# Fitting a nanobody to a strand and helix of TsaB

A protein surface where a β-strand runs beside a helix poses a mixed chemical problem: backbone groups seek hydrogen bonds, nonpolar side chains favor burial, and charges need water or a partner. Here a nanobody faces such a site on TsaB, the dimerization subunit of the tRNA threonylcarbamoyltransferase complex, from candidate phyla bacteria. All structures are computed, so every effect on binding is a prediction, not a measurement.

Target sequence: MYLGLRTDSPVVEMYLYSVDGERIAFAEWRADRGMAKGLLLHIETFLKTHEAEFTLLKGVFVFAGPGSFTGLRIGITVANALSYSLSVPVVGACGDDIWAADCVSRLQRGKNDRVVVPFYGAAPRITQPKK

Starting nanobody: QVQLVESGGGLVQAGGSLRLSCAASGITDDNYVLGWYRQAPGKERELVAGINRDGDLTYYADSVKGRFTISRDNAKNTVYLQMNSLKPEDTAVYYCAALILGSRLLKYWGQGTQVTVSS

Modelled complex:
């Protein structure tokens, strides 16, 4: 299974995928100011509810931005820590609506970013067209 | 004693809507999820939607996401499943469930309510 996290807003998104790329589960947690304290517990609740546990994970993916400094840092820190403690790959993606599918595809191809770093959406100067 | 009392099932045409209710009582553990499972004939019971005690964490099966909405009334300890855009594939017995998240998962079931979606 692959676990996905998105923490760029007060509503945390959690994703569970099979290694075949099918989405097994999706959850939303309205964390507000409690994200740092509660994230790992709510991931555990999510996994247990779907009869899974951390030891079944084969990879982790995380939304890397753009977004708020605090929210992104919390999710990325937890994703990197899970990768380290479970000895599984971690990948991150920025940007658009396909970020999770892109991450899952990269995990399926054996990619590992080793440490995901955040993209905070710095200055509005864009050097590439987005369209 | 955990008790789960369901209501709101019935017969509906495809594209229609139903709202299921479940009144929960007797849960003494602080770490639990209330939710809905469904079971079609010859199939295993599947988790459809869940919501934690505080109501801030919600789950949906992919087959119902965007069509079904789980919610709860904390004052009444009642959970609701709003089912929109119903399909014949949603036909099943729907069970309210309480999932107690201790060192091991304990599941408690309601009696079930039939939902039938005709084409």
């Amino acid at each position: 299974m692959y676990l996905g996290l998105r923490t760029d807003s007060p509503v945390v998104e959690m994703y569970l995928y099979s290694v075949d790329g099918e989405r097994i589960a999706f959850a939303e947690w309205r964390a507000d100011r409690g994200m740092a304290k509660g994230l790992l517990l709510h991931i555990e609740t999510f996994l247990k509810t779907h009869e899974a546990e951390f030891t079944l994970l084969k990879g982790v993916f995380v939304f890397a931005g753009p977004g708020s400094f605090t929210g992104l840092r919390i999710g990325i820190t937890v994703a990197n820590a899970l990768s380290y403690s479970l000895s599984v790959p971690v990948v991150g993606a920025c940007g658009d609506d396909i970020w999770a599918a892109d991450c899952v595809s990269r995990l399926q191809r054996g990619k590992n970013d080793r440490v995901v770093v955040p993209f905070y959406g710095a200055a509005p100067r864009i050097t590439q067209p987005k369209k | 004693q955990v008790q789960l009392v369901e209501s709101g099932g019935g017969l509906v045409q495809a594209g229609g809507s139903l709202r299921l209710s479940c009144a929960a009582s007797g849960i003494t553990d602080d770490n639990y999820v209330l939710g809905w499972y469904r079971q079609a004939p010859g199939k295993e019971r599947e988790l459809v939607a869940g919501i934690n005690r505080d109501g801030d964490l919600t789950y949906y099966a992919d087959s119902v996401k965007g069509r079904f909405t789980i919610s709860r009334d904390n004052a009444k300890n009642t959970v609701y499943l709003q089912m929109n855009s119903l399909k014949p594939e949603d036909t099943a017995v729907y069970y309210c469930a309480a999932l107690i998240l201790g060192s091991r998962l304990l599941k408690y079931w309601g009696q079930g309510t039939q939902v039938t979606v005709s084409s």

Numbering is sequential along each chain, not an antibody scheme. Edited residues belong to the nanobody, and the residues they touch belong to the target. Each trial is compared with the working design, the best so far.

## Trial 1: Positions 33 and 52

Leucine goes in place of Val33 in CDR1, and tyrosine in place of Asn52 in CDR2. Val33 grazes the target's Thr45 and Thr49, and Asn52 grazes His42. The variant is predicted to bind much worse and is dropped. No reliable pose emerges. Either larger side chain might crowd the helix.

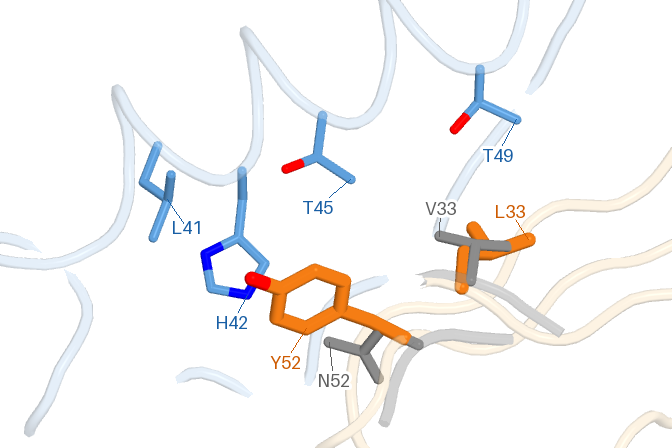
Leu33 and Tyr52 near Leu41, His42, Thr45 and Thr49, with old side chains gray, new ones orange and target residues blue. The close-ups each come from a single predicted structure, whose polar contacts are dashed; a bond that most other predictions lack is treated as absent in the text.

## Trial 2: Position 105

The edit is glutamine in place of CDR3's Leu105, which brushes Lys48 and Glu51. Predicted binding is about the same, so leucine stays. Glutamine rests against Lys48 and hydrogen-bonds to its backbone, while the nanobody's Leu99 gains contact with Thr49. The new bond may merely replace one with water.

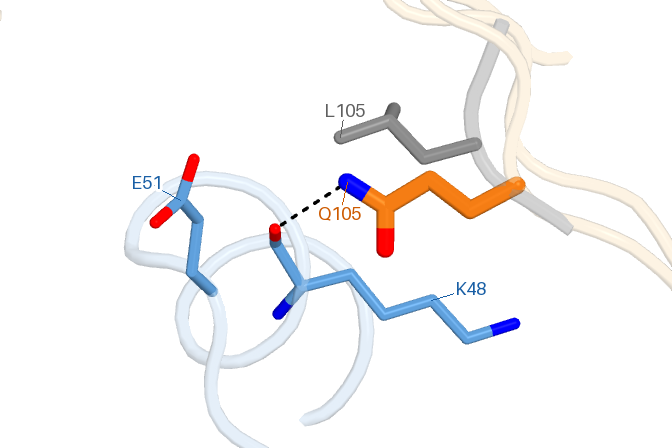
Glutamine in place of Leu105, with the target's Lys48 and Glu51.

## Trial 3: Position 105

Next comes phenylalanine in place of Leu105, again replacing light contacts with Lys48 and Glu51. The modelled interface deteriorates, and the edit is set aside. The pose is too uncertain for contacts to explain why.

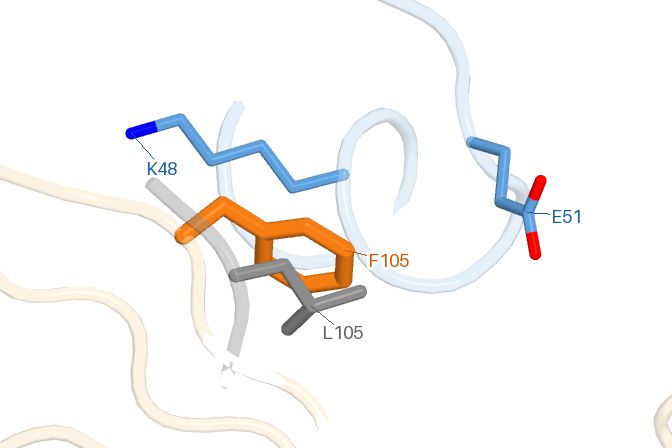
Phenylalanine in place of Leu105, with the target's Lys48 and Glu51.

## Trial 4: Position 59

This trial puts arginine in place of Tyr59, a CDR2 residue lying against Ala27, Phe46, Thr49 and His50. Predicted to bind much worse, the variant is discarded. It has no dependable pose, but burying a charge in this largely nonpolar groove between strand and helix is probably costly.

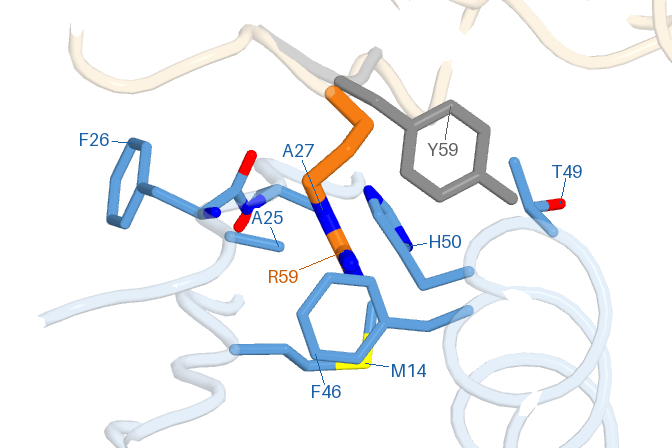
Arginine in place of Tyr59, overlaid on the earlier pose near the target's Ala27, Phe46, Thr49 and His50.

## Trial 5: Position 101

Glutamate goes in place of CDR3's Leu101, which leans on Thr45 and Lys48. The modelled interface deteriorates sharply, so leucine remains. No convincing pose forms. Although glutamate could in principle pair with lysine, nonpolar contact may matter more here.

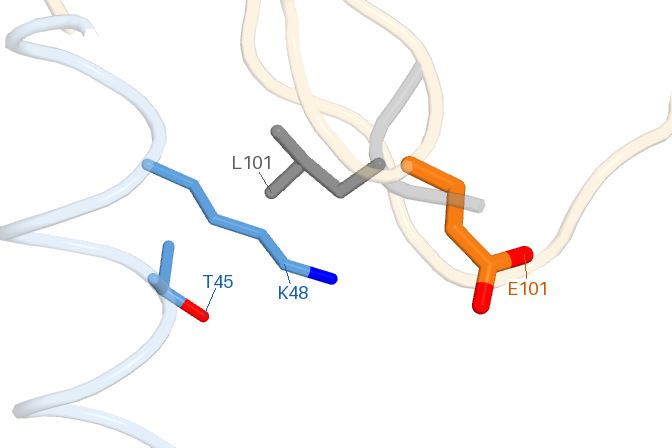
Glutamate in place of Leu101, overlaid on the earlier pose with the target's Thr45 and Lys48.

## Trial 6: Positions 57 and 107

The edits are phenylalanine in place of Leu57, which contacts Trp29, His42 and Thr45, and tyrosine in place of Lys107, which forms a salt bridge with Glu51. The pair is predicted to bind much worse and is dropped. The pose is unresolved. Losing the salt bridge could contribute, but neither edit is isolated.

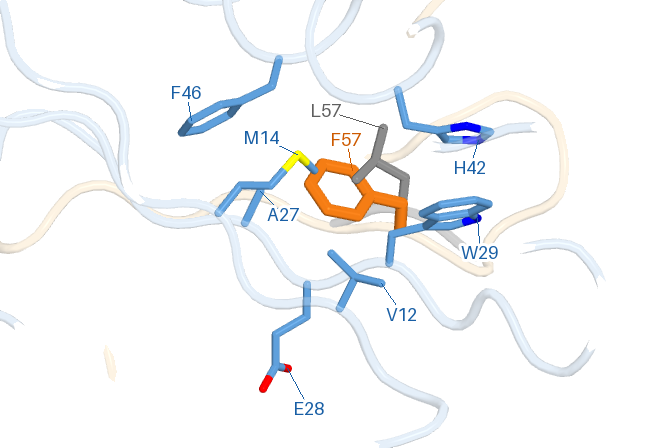
Phenylalanine in place of Leu57, overlaid on the earlier pose near the target's Met14, Trp29, His42 and Phe46.

## Trial 7: Position 59

Glycine in place of Tyr59 removes the ring that meets Ala27, Phe46, Thr49 and His50. The modelled interface improves greatly, and this becomes the working design. Glycine only skims Phe26 and Ala27, so added contact is not the explanation. Perhaps the ring is too bulky to let CDR2 settle against the target strand.

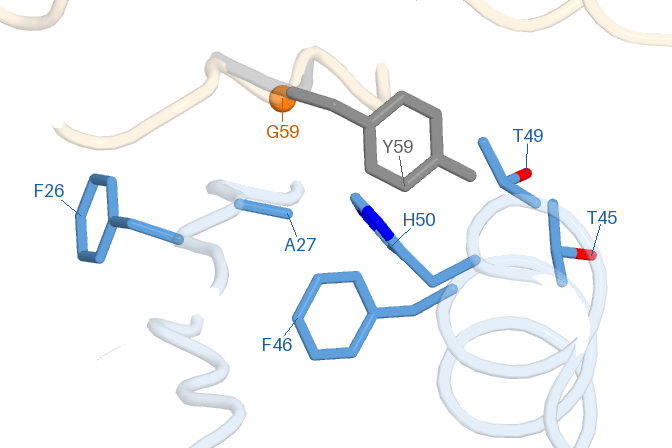
Glycine in place of Tyr59, with the target's Phe26, Ala27, Thr45, Phe46, Thr49 and His50.

## Trial 8: Position 58

Arginine goes in place of Thr58, whose backbone hydrogen-bonds to that of Glu28. The variant is predicted to bind much better and is carried forward. The backbone bond persists, and the nanobody's Lys65 no longer sits near the like-charged Arg23. Attraction to Glu28 may help, although this model shows no salt bridge to it.

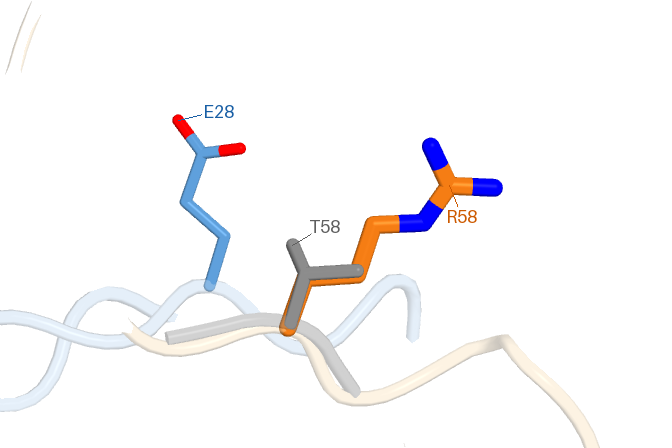
Arginine in place of Thr58, with the target's Glu28.

## Trial 9: Positions 56 and 59

This trial combines leucine in place of Asp56 with methionine in place of Gly59. Asp56 touches and hydrogen-bonds to Trp29 and pairs with the Arg30 backbone; Gly59 skims Phe26 and Ala27. The modelled interface improves, and both edits join the working design.

Leu56 loses the Trp29 contacts but keeps the backbone bond and lies against Arg30. Met59 reaches Ala27, Phe46 and Thr49, plausibly filling the groove without tyrosine's rigid bulk or arginine's charge. Credit cannot be divided between the two.

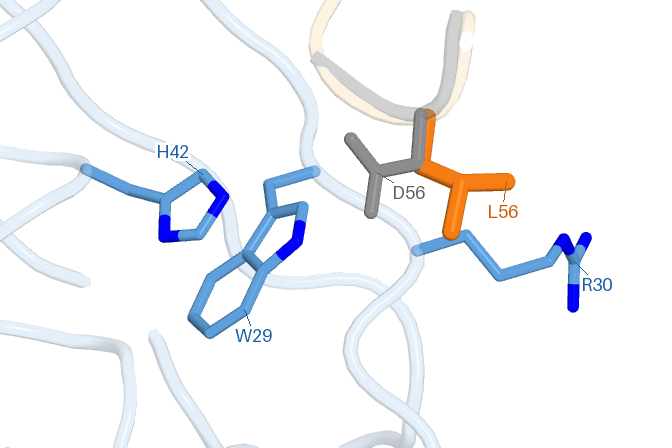
Leucine in place of Asp56, with the target's Trp29, Arg30 and His42.

## Trial 10: Positions 57 and 101

Glutamine goes in place of Leu57, which touches Trp29, His42 and Thr45, and phenylalanine in place of Leu101, which touches Thr45 and Lys48. The variant is predicted to bind much worse, and both leucines stay. The nanobody adopts a different pose, with Gln57 against Phe119 and Tyr120, and Phe101 against Pro66, Gly67 and Gly121. One or both leucines may help anchor the original arrangement.

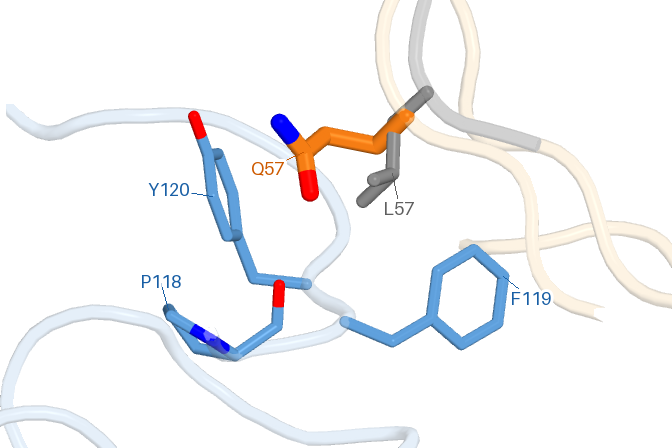
Glutamine in place of Leu57, with the old binder overlaid on the new pose near the target's Pro118, Phe119 and Tyr120.

## Trial 11: Position 33

The edit is lysine in place of Val33, which grazes Thr45 and Thr49. The modelled interface deteriorates markedly, so valine is retained. Lysine presses against Thr45 without gaining a charged partner. As with leucine in trial 1, the side chain may be too long for the space.

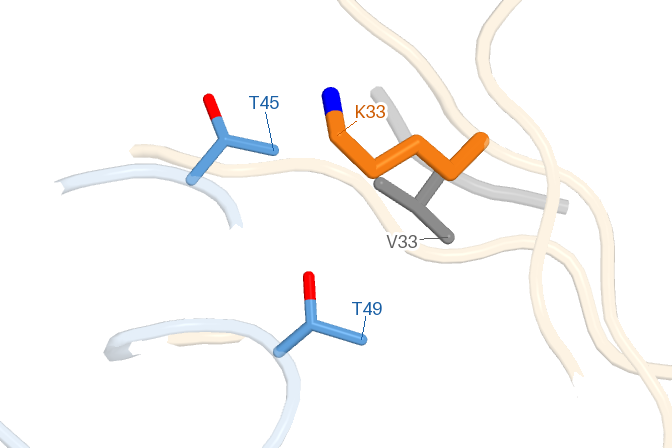
Lysine in place of Val33, with the target's Thr45 and Thr49.

## Trial 12: Position 57

Phenylalanine in place of Leu57 is now tried alone, at the contact with Trp29, His42 and Thr45. Predicted binding holds level, and leucine stays. The ring keeps those partners and adds Met14, Ala27, Glu28 and Phe46, so more contact need not mean a better design. This casts suspicion on Tyr107 in trial 6, though the working design has since changed.

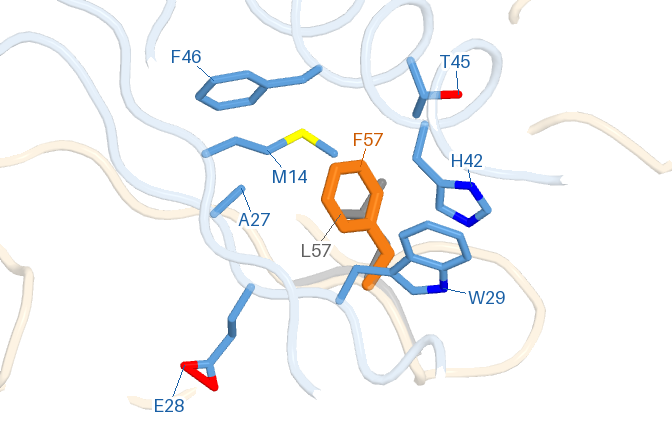
Phenylalanine in place of Leu57, with the target's Met14, Ala27, Glu28, Trp29, His42, Thr45 and Phe46.

## Trial 13: Position 58

Histidine goes in place of Arg58, which now makes both a backbone bond and a salt bridge with Glu28. The modelled interface is essentially unchanged, so arginine remains. Histidine keeps only the backbone bond, while the nanobody's Asp62 gains contact with Ile24. The salt bridge seems dispensable, making charge alone a doubtful explanation for trial 8.

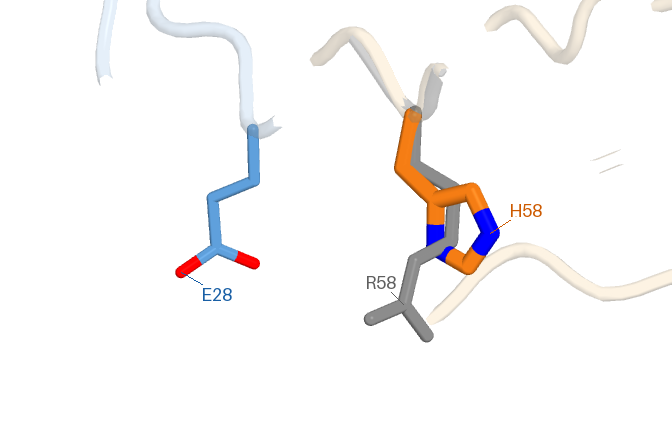
Histidine in place of Arg58, with the target's Glu28.

## Trial 14: Position 102

This trial puts arginine in place of Gly102, whose backbone hydrogen-bonds to Lys48. The variant is predicted to bind about as well and is not adopted. The bond survives, though the nanobody's Leu101 loses touch with Lys48. The new side chain probably points into solvent.

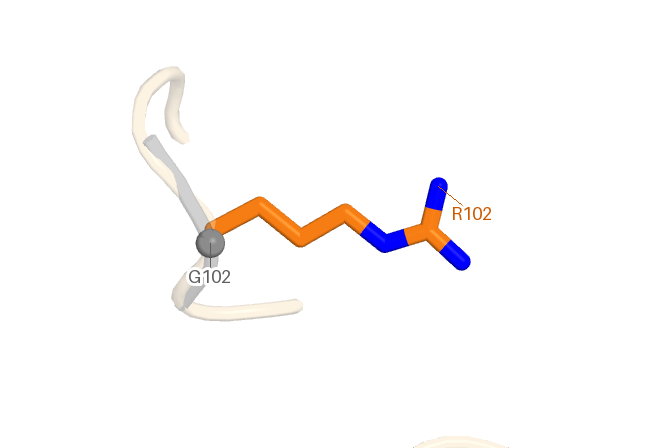
Arginine in place of Gly102, with no target residue close enough to draw.

## Trial 15: Position 105

Tyrosine goes in place of Leu105, which now rests on Glu51. Predicted binding hardly moves, and leucine is kept. Tyrosine retains that contact and hydrogen-bonds to the Lys48 backbone, something phenylalanine's ring cannot do. The nanobody's Asp62 gains contact with Ile24, but its Gly102 loses the bond to Lys48, so gains and losses may cancel.

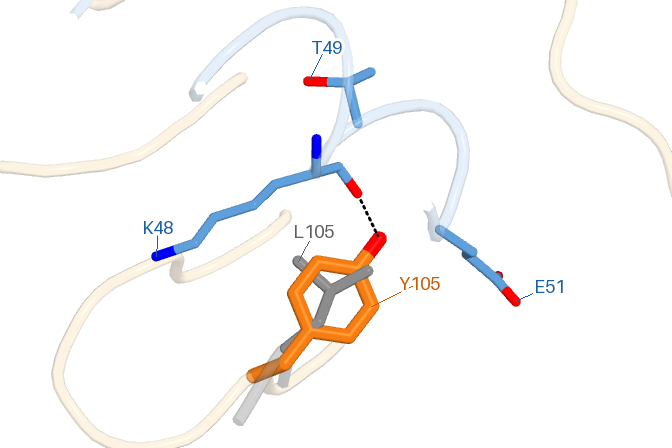
Tyrosine in place of Leu105, with the target's Lys48, Thr49 and Glu51.

## Trial 16: Position 107

The edit is arginine in place of Lys107, which lies against Glu51 and forms a salt bridge with it. The modelled interface is comparable, so lysine stays. Arginine preserves both interactions, and the nanobody's Asp62 again picks up Ile24. Either positive side chain appears to serve.

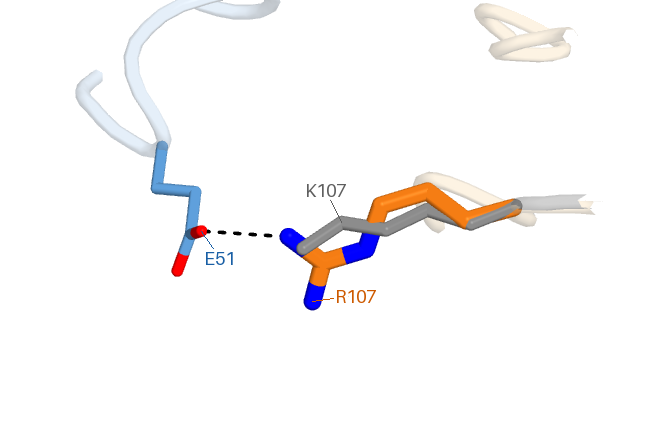
Arginine in place of Lys107, with the target's Glu51.

## What this target wants from a binder

The best design comes from trial 9 and carries leucine in place of Asp56, arginine in place of Thr58 and methionine in place of Tyr59. It has a confidently modelled interface and is predicted to bind much better than the starting nanobody.

Final nanobody: QVQLVESGGGLVQAGGSLRLSCAASGITDDNYVLGWYRQAPGKERELVAGINRDGLLRMYADSVKGRFTISRDNAKNTVYLQMNSLKPEDTAVYYCAALILGSRLLKYWGQGTQVTVSS

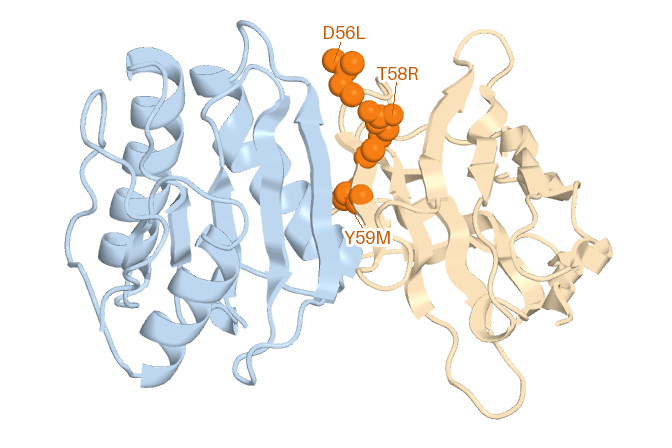
The final complex, with the target pale blue, the nanobody pale orange and side chains that differ from the start as orange spheres.

The predictions favor a binder that pairs its backbone with the target's strand: nanobody residues 56, 58, 60 and 62 bond to Arg30, Glu28, Phe26 and Ile24, respectively. Along this stretch they favor leucine or phenylalanine at 57 and arginine or histidine at 58. At 59, glycine is preferred to tyrosine, and methionine paired with Leu56 does better still.

On the helix side, the models favor keeping a small valine at 33, leucine at 101 against Thr45 and Lys48, and a positive charge at 107 facing Glu51. Positions 102 and 105 tolerate some change without gain. The predictions argue against tyrosine or arginine at 59, lysine at 33, glutamate at 101 and phenylalanine at 105.